Mutating a minibinder against an InsQ/TnpB endonuclease

The site poses a problem of mixed chemistry. A helix bearing nonpolar, polar and basic side chains runs into a loop, and a second loop places a phenylalanine beside basic residues. A binder has to cover the greasy patches while accommodating the polar groups among them. The target is an RNA-guided endonuclease of the InsQ/TnpB family from Spirulina subsalsa, possibly a single domain of it.

Target sequence: MLNLTYNYKIIPTKEQTEKIELNLTVCQSVWNYALAQRKLWYNSRSCQVNACSIRSEYIVAPFEYPNYHTQSANLTQAKKTNDFLKSGNAQAMQQTLRKLDRAFNDMKSKGLGFPRFKRNMKSFNLVSSRIEVNGNKLKMPLLGEVKFVKSRDIPEGFKIKQVQVIKKASGYYVNLAIELDVNIPTPIPHGHALGIDVGIQSMLATSDGLILPSRSF

Starting binder, 90 residues: SEEELKRIYKELKSLLQRLREAKDTEEFKELAKETRKKLAEYREIVLQAIAALGDESEEFVKLLEEVLALISEVYRFIAKKLEEIEKRES

Structure prediction before any mutation:
């Protein structure tokens, strides 16, 4: 199985641009809030104050370990009462939490520093089995059909599994995550560059209205 | 606002000092109860500010991180002291 990343410039409509900008903001908020929860837990992980050990006048709920599953469940609950979170794409927000979880695991396993809060998120990811190319249009989640500059052909037999939407000073772009079965011989495409997926950034988001049930210390 | 975060930071430092200087268990427990309520309030303010980050300066972000860390420090101090008190009373 060979995985490739193809980058294309997109030409979104005004409405599609607004959806991109909203989701950059929502995903940044999700990243920052989730990271703050992990920092609070990590900085207080040596504290053991719970109902079983303390008389009732000082009962403090134990912190749950904030991992992808916990934070994803919390996000689902928060969406029930938060219009800002409801306005965002569910896959983009979930992928943001997955990226945070991977970054935190990499911090532990590779000795990297803590992930940082983000102020100017430039990308988010969407996962779908229904990403298709029709002429100069890309059919994808969130945006529906978006015009793109087909700077290279996508060979037949490829599956597009994920799209990363990217904001740059020069406009909006997508990275298409393309799967190729290496057990089936394929012609070498003209102008095709076998890429390393090194251009995908961790996503950053910020907004007001991201509220999760708080826990007592 | 940056001014509000600086006020919160200063107040949390003051509360931590008062907790360290509490004369007996009863004064500590009463102050800890008051401080716990403020920690919950300030935690929410800081989390909302972090969630709403935008074009703020690096200095503002650093202040948010410092306040978040101080919240954890005050919480740790209270939790540790209450555990010690429980052991002596059992």
């Amino acid at each position: 199985m060979l995985n490739l990343t193809y980058n294309y410039k997109i030409i979104p409509t005004k409405e599609q641009t607004e959806k991109i900008e909203l989701n950059l903001t929502v995903c940044q908020s999700v990243w920052n809030y989730a990271l703050a929860q992990r920092k609070l837990w990590y900085n207080s992980r040596s504290c053991q104050v719970n109902a079983c050990s303390i008389r009732s006048e000082y009962i403090v709920a134990p912190f749950e370990y904030p991992n992808y599953h916990t934070q994803s469940a919390n996000l689902t609950q928060a969406k029930k009462t938060n219009d800002f979170l409801k306005s965002g794409n569910a896959q983009a927000m979930q992928q943001t939490l997955r990226k945070l979880d991977r970054a935190f695991n990499d911090m532990k396993s590779k000795g990297l520093g803590f992930p940082r809060f983000k102020r100017n998120m430039k990308s988010f990811n969407l996962v779908s089995s229904r990403i298709e190319v029709n002429g100069n249009k890309l059919k994808m989640p969130l945006l529906g059909e978006v015009k793109f500059v087909k700077s290279r052909d996508i060979p037949e037999g490829f599956k597009i599994k994920q799209v990363q939407v990217i904001k740059k000073a020069s406009g909006y772009y997508v990275n298409l995550a393309i799967e190729l079965d290496v057990n089936i011989p394929t012609p070498i495409p003209h102008g095709h560059a076998l890429g390393i997926d090194v251009g995908i950034q961790s996503m950053l988001a910020t907004s007001d209205g991201l509220i999760l049930p708080s826990r007592s210390f | 606002s940056e001014e509000e975060l600086k006020r919160i930071y200063k107040e949390l430092k003051s509360l931590l000092q008062r907790l360290r200087e509490a004369k007996d268990t009863e004064e500590f427990k009463e102050l800890a109860k008051e401080t716990r309520k403020k920690l919950a309030e300030y935690r929410e303010i800081v989390l909302q500010a972090i969630a709403a980050l935008g074009d703020e300066s690096e200095e503002f972000v650093k202040l948010l991180e410092e306040v978040l860390a101080l919240i954890s420090e005050v919480y740790r101090f209270i939790a540790k002291k209450l555990e010690e008190i429980e052991k002596r009373e059992s």

All structures and binding outcomes here come from computation, and none from measurement. The binder meets the site with its second and third helices and the loop between them. Each candidate is made from and compared with the reference, the best design so far, and mutations always refer to the binder.

Candidate 1. A51E changes a helix 2 alanine that packs against target Y33 and makes a backbone hydrogen bond to target S29. Predicted affinity decreases sharply. No reliable bound arrangement emerges, so the cause is uncertain, but a longer, charged side chain may not fit where a methyl group sat.

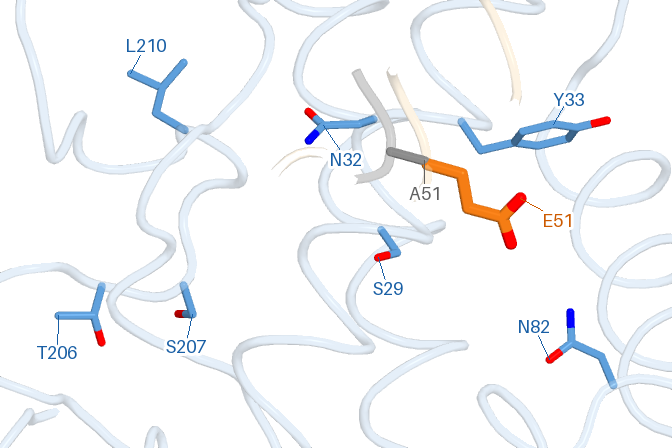
A51E near target S29, N32 and Y33, with the old side chain gray, the new one orange and target residues blue. Dashes in these pictures mark polar contacts in a single prediction; the discussion ignores those that don't recur across predictions.

Candidate 2. A51H+A52L replaces the same alanine and its neighbor, which has no consistent target contact. The pair is predicted to bind far worse. Again the binder cannot be placed with confidence. Crowding near target Y33 is plausible, though the two mutations cannot be separated here.

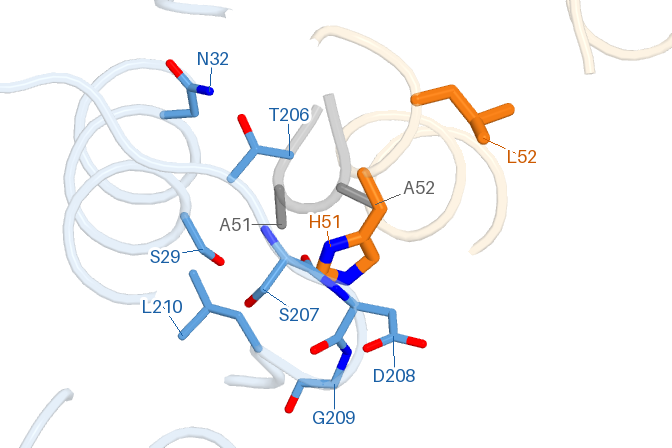
A51H+A52L laid onto the earlier design's pose, near target S29 and N32.

Candidate 3. V61I adds one carbon to a helix 3 valine resting against target R119. Predicted affinity decreases. Isoleucine still touches R119, but the binder shifts and its I50 loses a backbone hydrogen bond to target N32. The extra bulk may nudge the binder out of register, despite new packing on target L40 and F63.

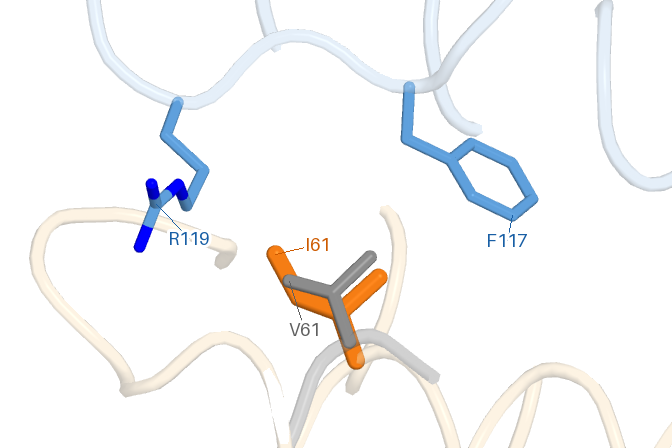
V61I with target F117 and R119.

Candidate 4. R36Y swaps a helix 2 arginine that only grazes target I59. Predicted binding is about the same. The tyrosine finds no lasting partner, and although the binder moves, this position appears to contribute little.

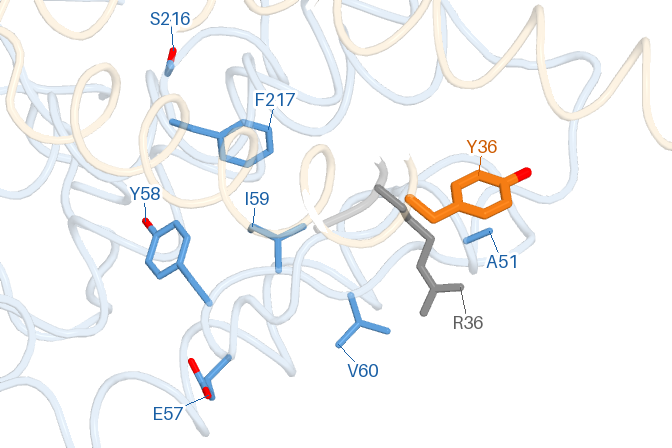
R36Y near target E57, Y58, I59 and V60.

Candidate 5. A51Y+A79K alters the alanine against target Y33 and a helix 3 alanine against target C47. This candidate is predicted to bind much worse. The tyrosine keeps the original contacts and reaches target N82, F84 and L85, while the lysine lies along target S46, C47 and N50. However, the binder shifts, breaking the bond from its I50 to target N32 and the packing of its L53 on target F117. The new contacts seem to cost more than they return. Earlier results cast suspicion on position 51 without clearing the lysine.

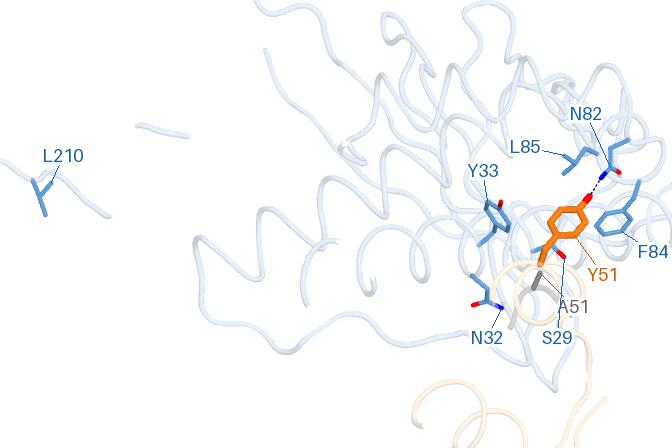
A51Y with target S29, Y33, N82, F84 and L85.

Candidate 6. E86A removes a charge late in helix 3, where the glutamate has no regular target contact. Predicted affinity hardly changes. In a shifted pose the alanine meets target Y58, while binder I50 loses its bond to target N32. Gains and losses may cancel, and the reference stays.

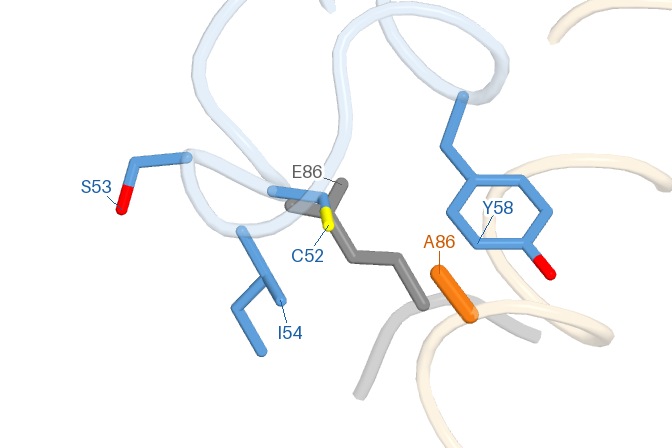
E86A near target I54 and Y58.

Candidate 7. L47T+S72Q replaces a helix 2 leucine that covers target Y33 and A36, and a helix 3 serine that touches target N43. A large decrease in predicted affinity follows. There is no dependable pose to inspect. Threonine offers less nonpolar surface and favors helices less, while glutamine needs more room than serine, so either could be responsible.

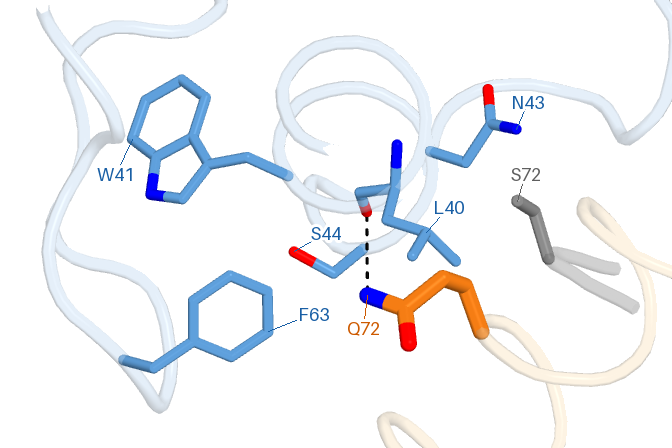
S72Q near target L40, N43 and S44.

Candidate 8. R36E+E86L reverses the charge of the arginine skimming target I59 and makes the uninvolved glutamate nonpolar. The result is predicted to bind about as well as the reference. The new glutamate lies against target I59 and V60, and the leucine has no steady partner. Salt bridges from binder E58 to target R119 and binder E65 to target K39 disappear as the pose moves, suggesting that neither is essential.

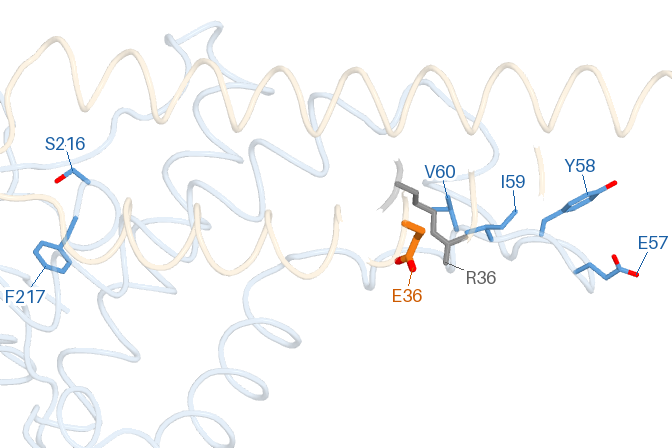
R36E with target Y58, I59 and V60.

Candidate 9. L47F puts an aromatic ring in place of the leucine on target Y33 and A36. It is predicted to bind better and becomes the reference. Phenylalanine retains both contacts and extends to target Q37 and L40. Its broad face probably covers more of this largely nonpolar patch without disturbing the surrounding interface.

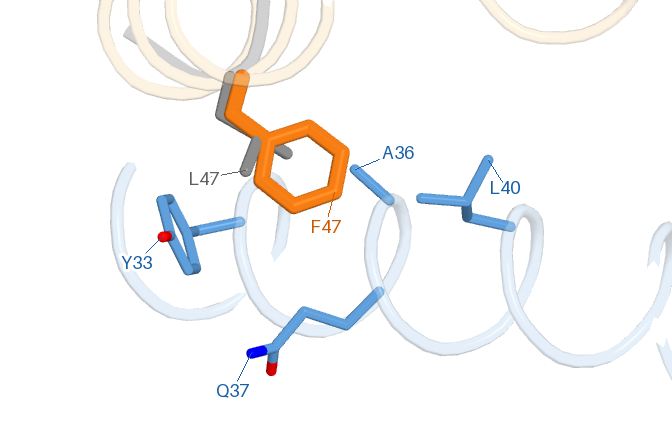
L47F with target Y33, A36, Q37 and L40.

Candidate 10. A40E introduces an acid at a helix 2 alanine that touches target R55. Predicted affinity holds level. No salt bridge forms, and the glutamate makes no persistent target contact at all. Placing opposite charges near each other does not guarantee pairing, especially where water can reach both.

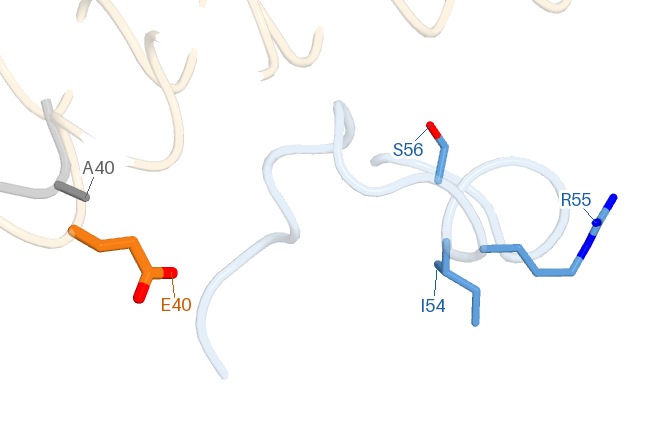
A40E near target I54, R55 and S56.

Candidate 11. A79F enlarges the helix 3 alanine on target C47. Predicted affinity increases, and the new reference carries L47F+A79F. The ring packs against target R45 and I54 as the binder resettles, and binder E44 gains a hydrogen bond to target Y33. This part of the site apparently has room for a large side chain that buries surface beyond alanine's reach.

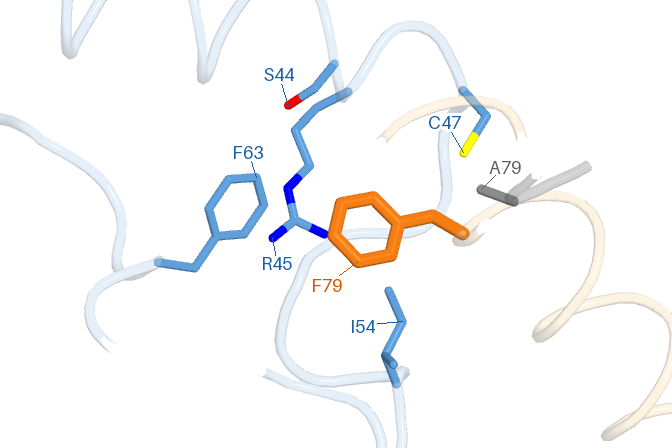
A79F with target R45, C47 and I54.

Candidate 12. A51H, now alone, replaces the alanine packed against target S29 and Y33. The binder is predicted to bind far worse. Histidine keeps the backbone bond to S29 and touches target Y33 and F84, but the pose changes, and hydrogen bonds from binder I50 to target N32 and binder E44 to target Y33 vanish. Every larger residue tried here accompanies a steep predicted loss, which suggests that helix 2 needs a small side chain to sit close.

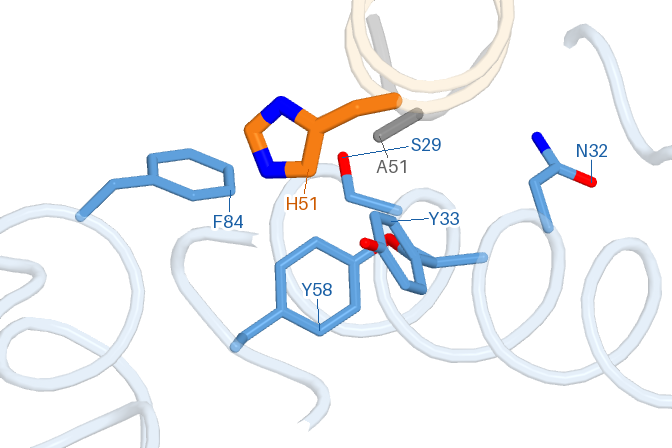
A51H with target S29, N32, Y33 and F84.

Candidate 13. S72N+R76K changes two helix 3 residues: the serine touching target N43, and an arginine that bonds to the N43 backbone and packs on target S44. Predicted affinity decreases steeply. The asparagine takes over those contacts and the lysine turns to target C47. Meanwhile binder L68 leaves target A36, and binder I71 and Y75 leave target L40. Added bulk at position 72 may lift the helix off this nonpolar surface, though neither mutation is tested alone.

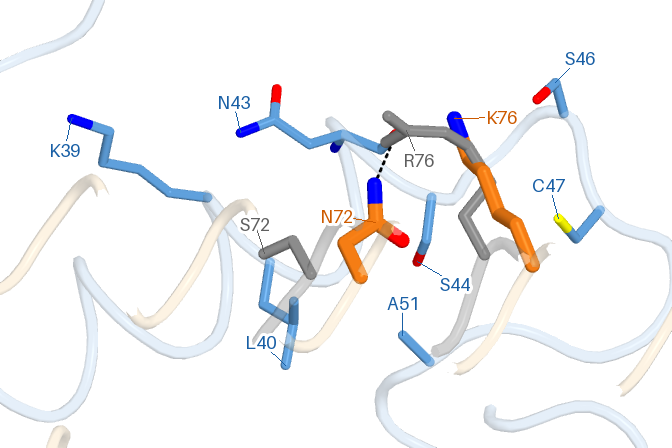
S72N+R76K with target L40, N43, S44 and C47.

Candidate 14. S72A+R76N revisits the same serine and arginine beside target N43 and S44. This combination is predicted to bind better and joins L47F+A79F in the reference. Alanine still touches N43, while asparagine preserves the bond to its backbone and packs on target S44 and C47. The binder shifts so that its L39 meets target I54 and its R43 bonds to the backbone of target A51 and C52. Shorter side chains may allow a closer approach, but the credit belongs to the pair.

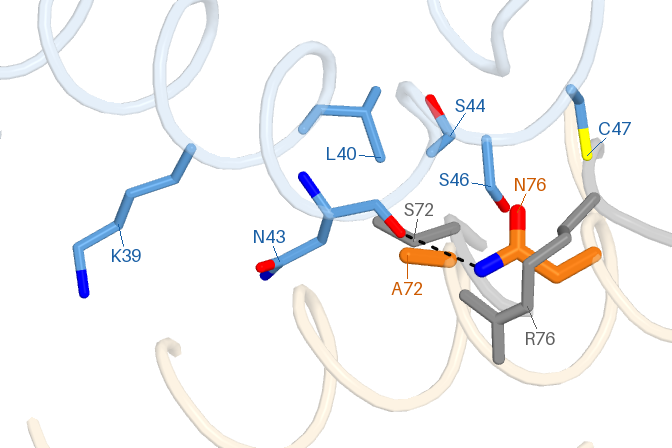
S72A+R76N with target N43, S44 and C47.

Candidate 15. A52M+N76K replaces the alanine that lacks a steady contact and the asparagine bonded to target N43. Little changes in predicted affinity. Methionine reaches target F84, while lysine keeps only the packing on target S44, and binder R43 loses its bonds to target A51 and C52. The effects may offset each other. Lysine at 76 is tolerated in this setting, which points tentatively to S72N as the trouble in candidate 13.

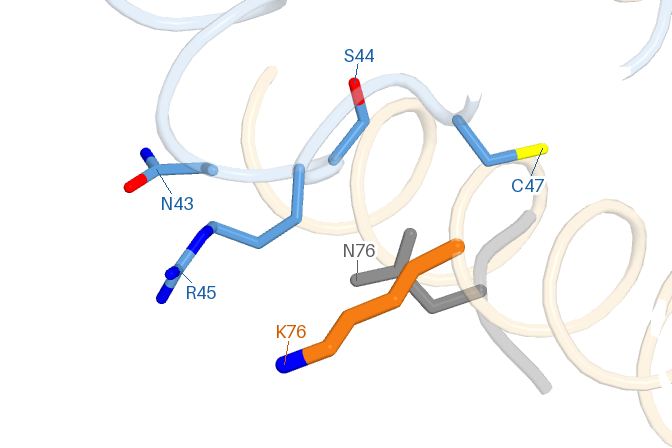
N76K with target N43, S44 and C47.

Candidate 16. F60Y adds a hydroxyl to a helix 3 phenylalanine with no sustained target contact. The candidate is predicted to bind much like the reference. Tyrosine also stays clear of the target, which likely explains the lack of effect.

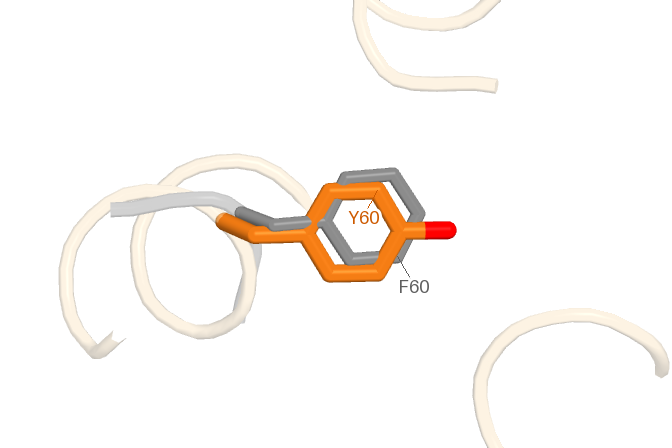
F60Y, with no target residue close enough to be drawn.

Candidate 17. L53T alters the loop leucine that packs on target F117 and makes a backbone hydrogen bond to target Q28. Here predicted affinity decreases greatly. The bond survives, but threonine misses F117, and the shifted binder gives up several contacts with the target's A51 to I54 stretch. Since candidates 8 and 11 lose the F117 contact without a predicted penalty, that loss alone is an incomplete explanation. A polar, branched residue may also reshape the loop.

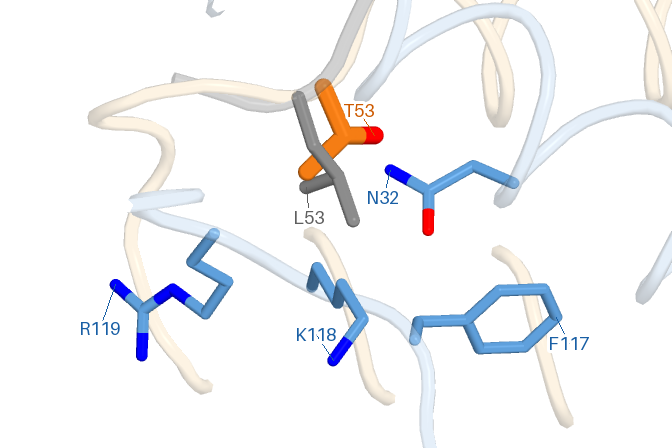
L53T near target N32, F117 and R119.

Candidate 18. R43L+F79H replaces two residues. The arginine packs on target L40 and bonds to the backbone of target A51, C52 and I54, close to the like charge of target R55. The phenylalanine now lies on target C47, Q48 and V49. Predicted affinity is essentially unchanged, so the reference stands. Leucine keeps only L40 and histidine only C47. Relief of charge repulsion might compensate for the lost contacts, but the pair leaves this unresolved.

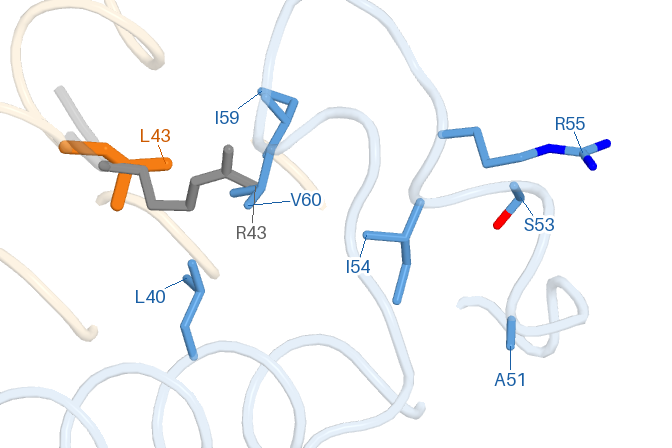
R43L with target L40, A51, I54 and R55.

The best design overall is candidate 14, which carries L47F+S72A+R76N+A79F. It is predicted to bind far better than the starting binder, with a confidently modelled interface.

Final sequence: SEEELKRIYKELKSLLQRLREAKDTEEFKELAKETRKKLAEYREIVFQAIAALGDESEEFVKLLEEVLALIAEVYNFIFKKLEEIEKRES

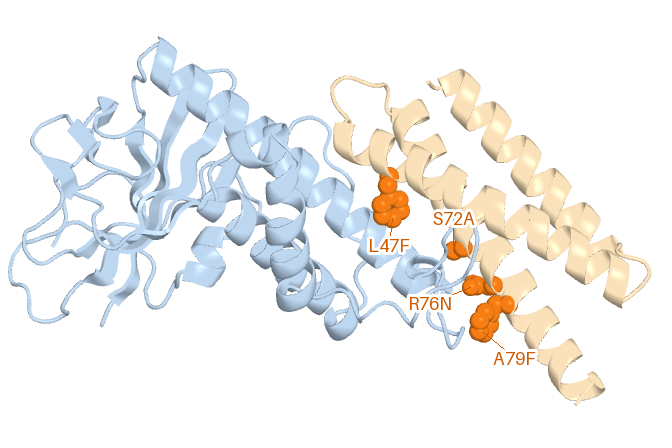
The final complex, with the target pale blue, the binder pale orange and side chains that differ from the start as orange spheres.

The predictions favor aromatic side chains at two binder positions: 47, over target Y33, A36, Q37 and L40, and 79, beside the target loop around C47. They favor small alanine at 51, against target Y33, and alanine at 72 together with asparagine at 76, beside target N43. Leucine at 53 near target F117 and valine at 61 on target R119 are both preferred to the one alternative tried at each. Binder I50, L68 and Y75 also make substantial contacts in the final model, but are untested.

The changes to avoid, by these predictions, are larger residues at 51, threonine at 53, isoleucine at 61 and, less certainly, threonine at 47 or an amide at 72. Mutations tried at 36, 40, 60 and 86 bring no predicted gain. Overall, the models favor filling the open nonpolar patches while keeping side chains small where the helices approach the target most closely.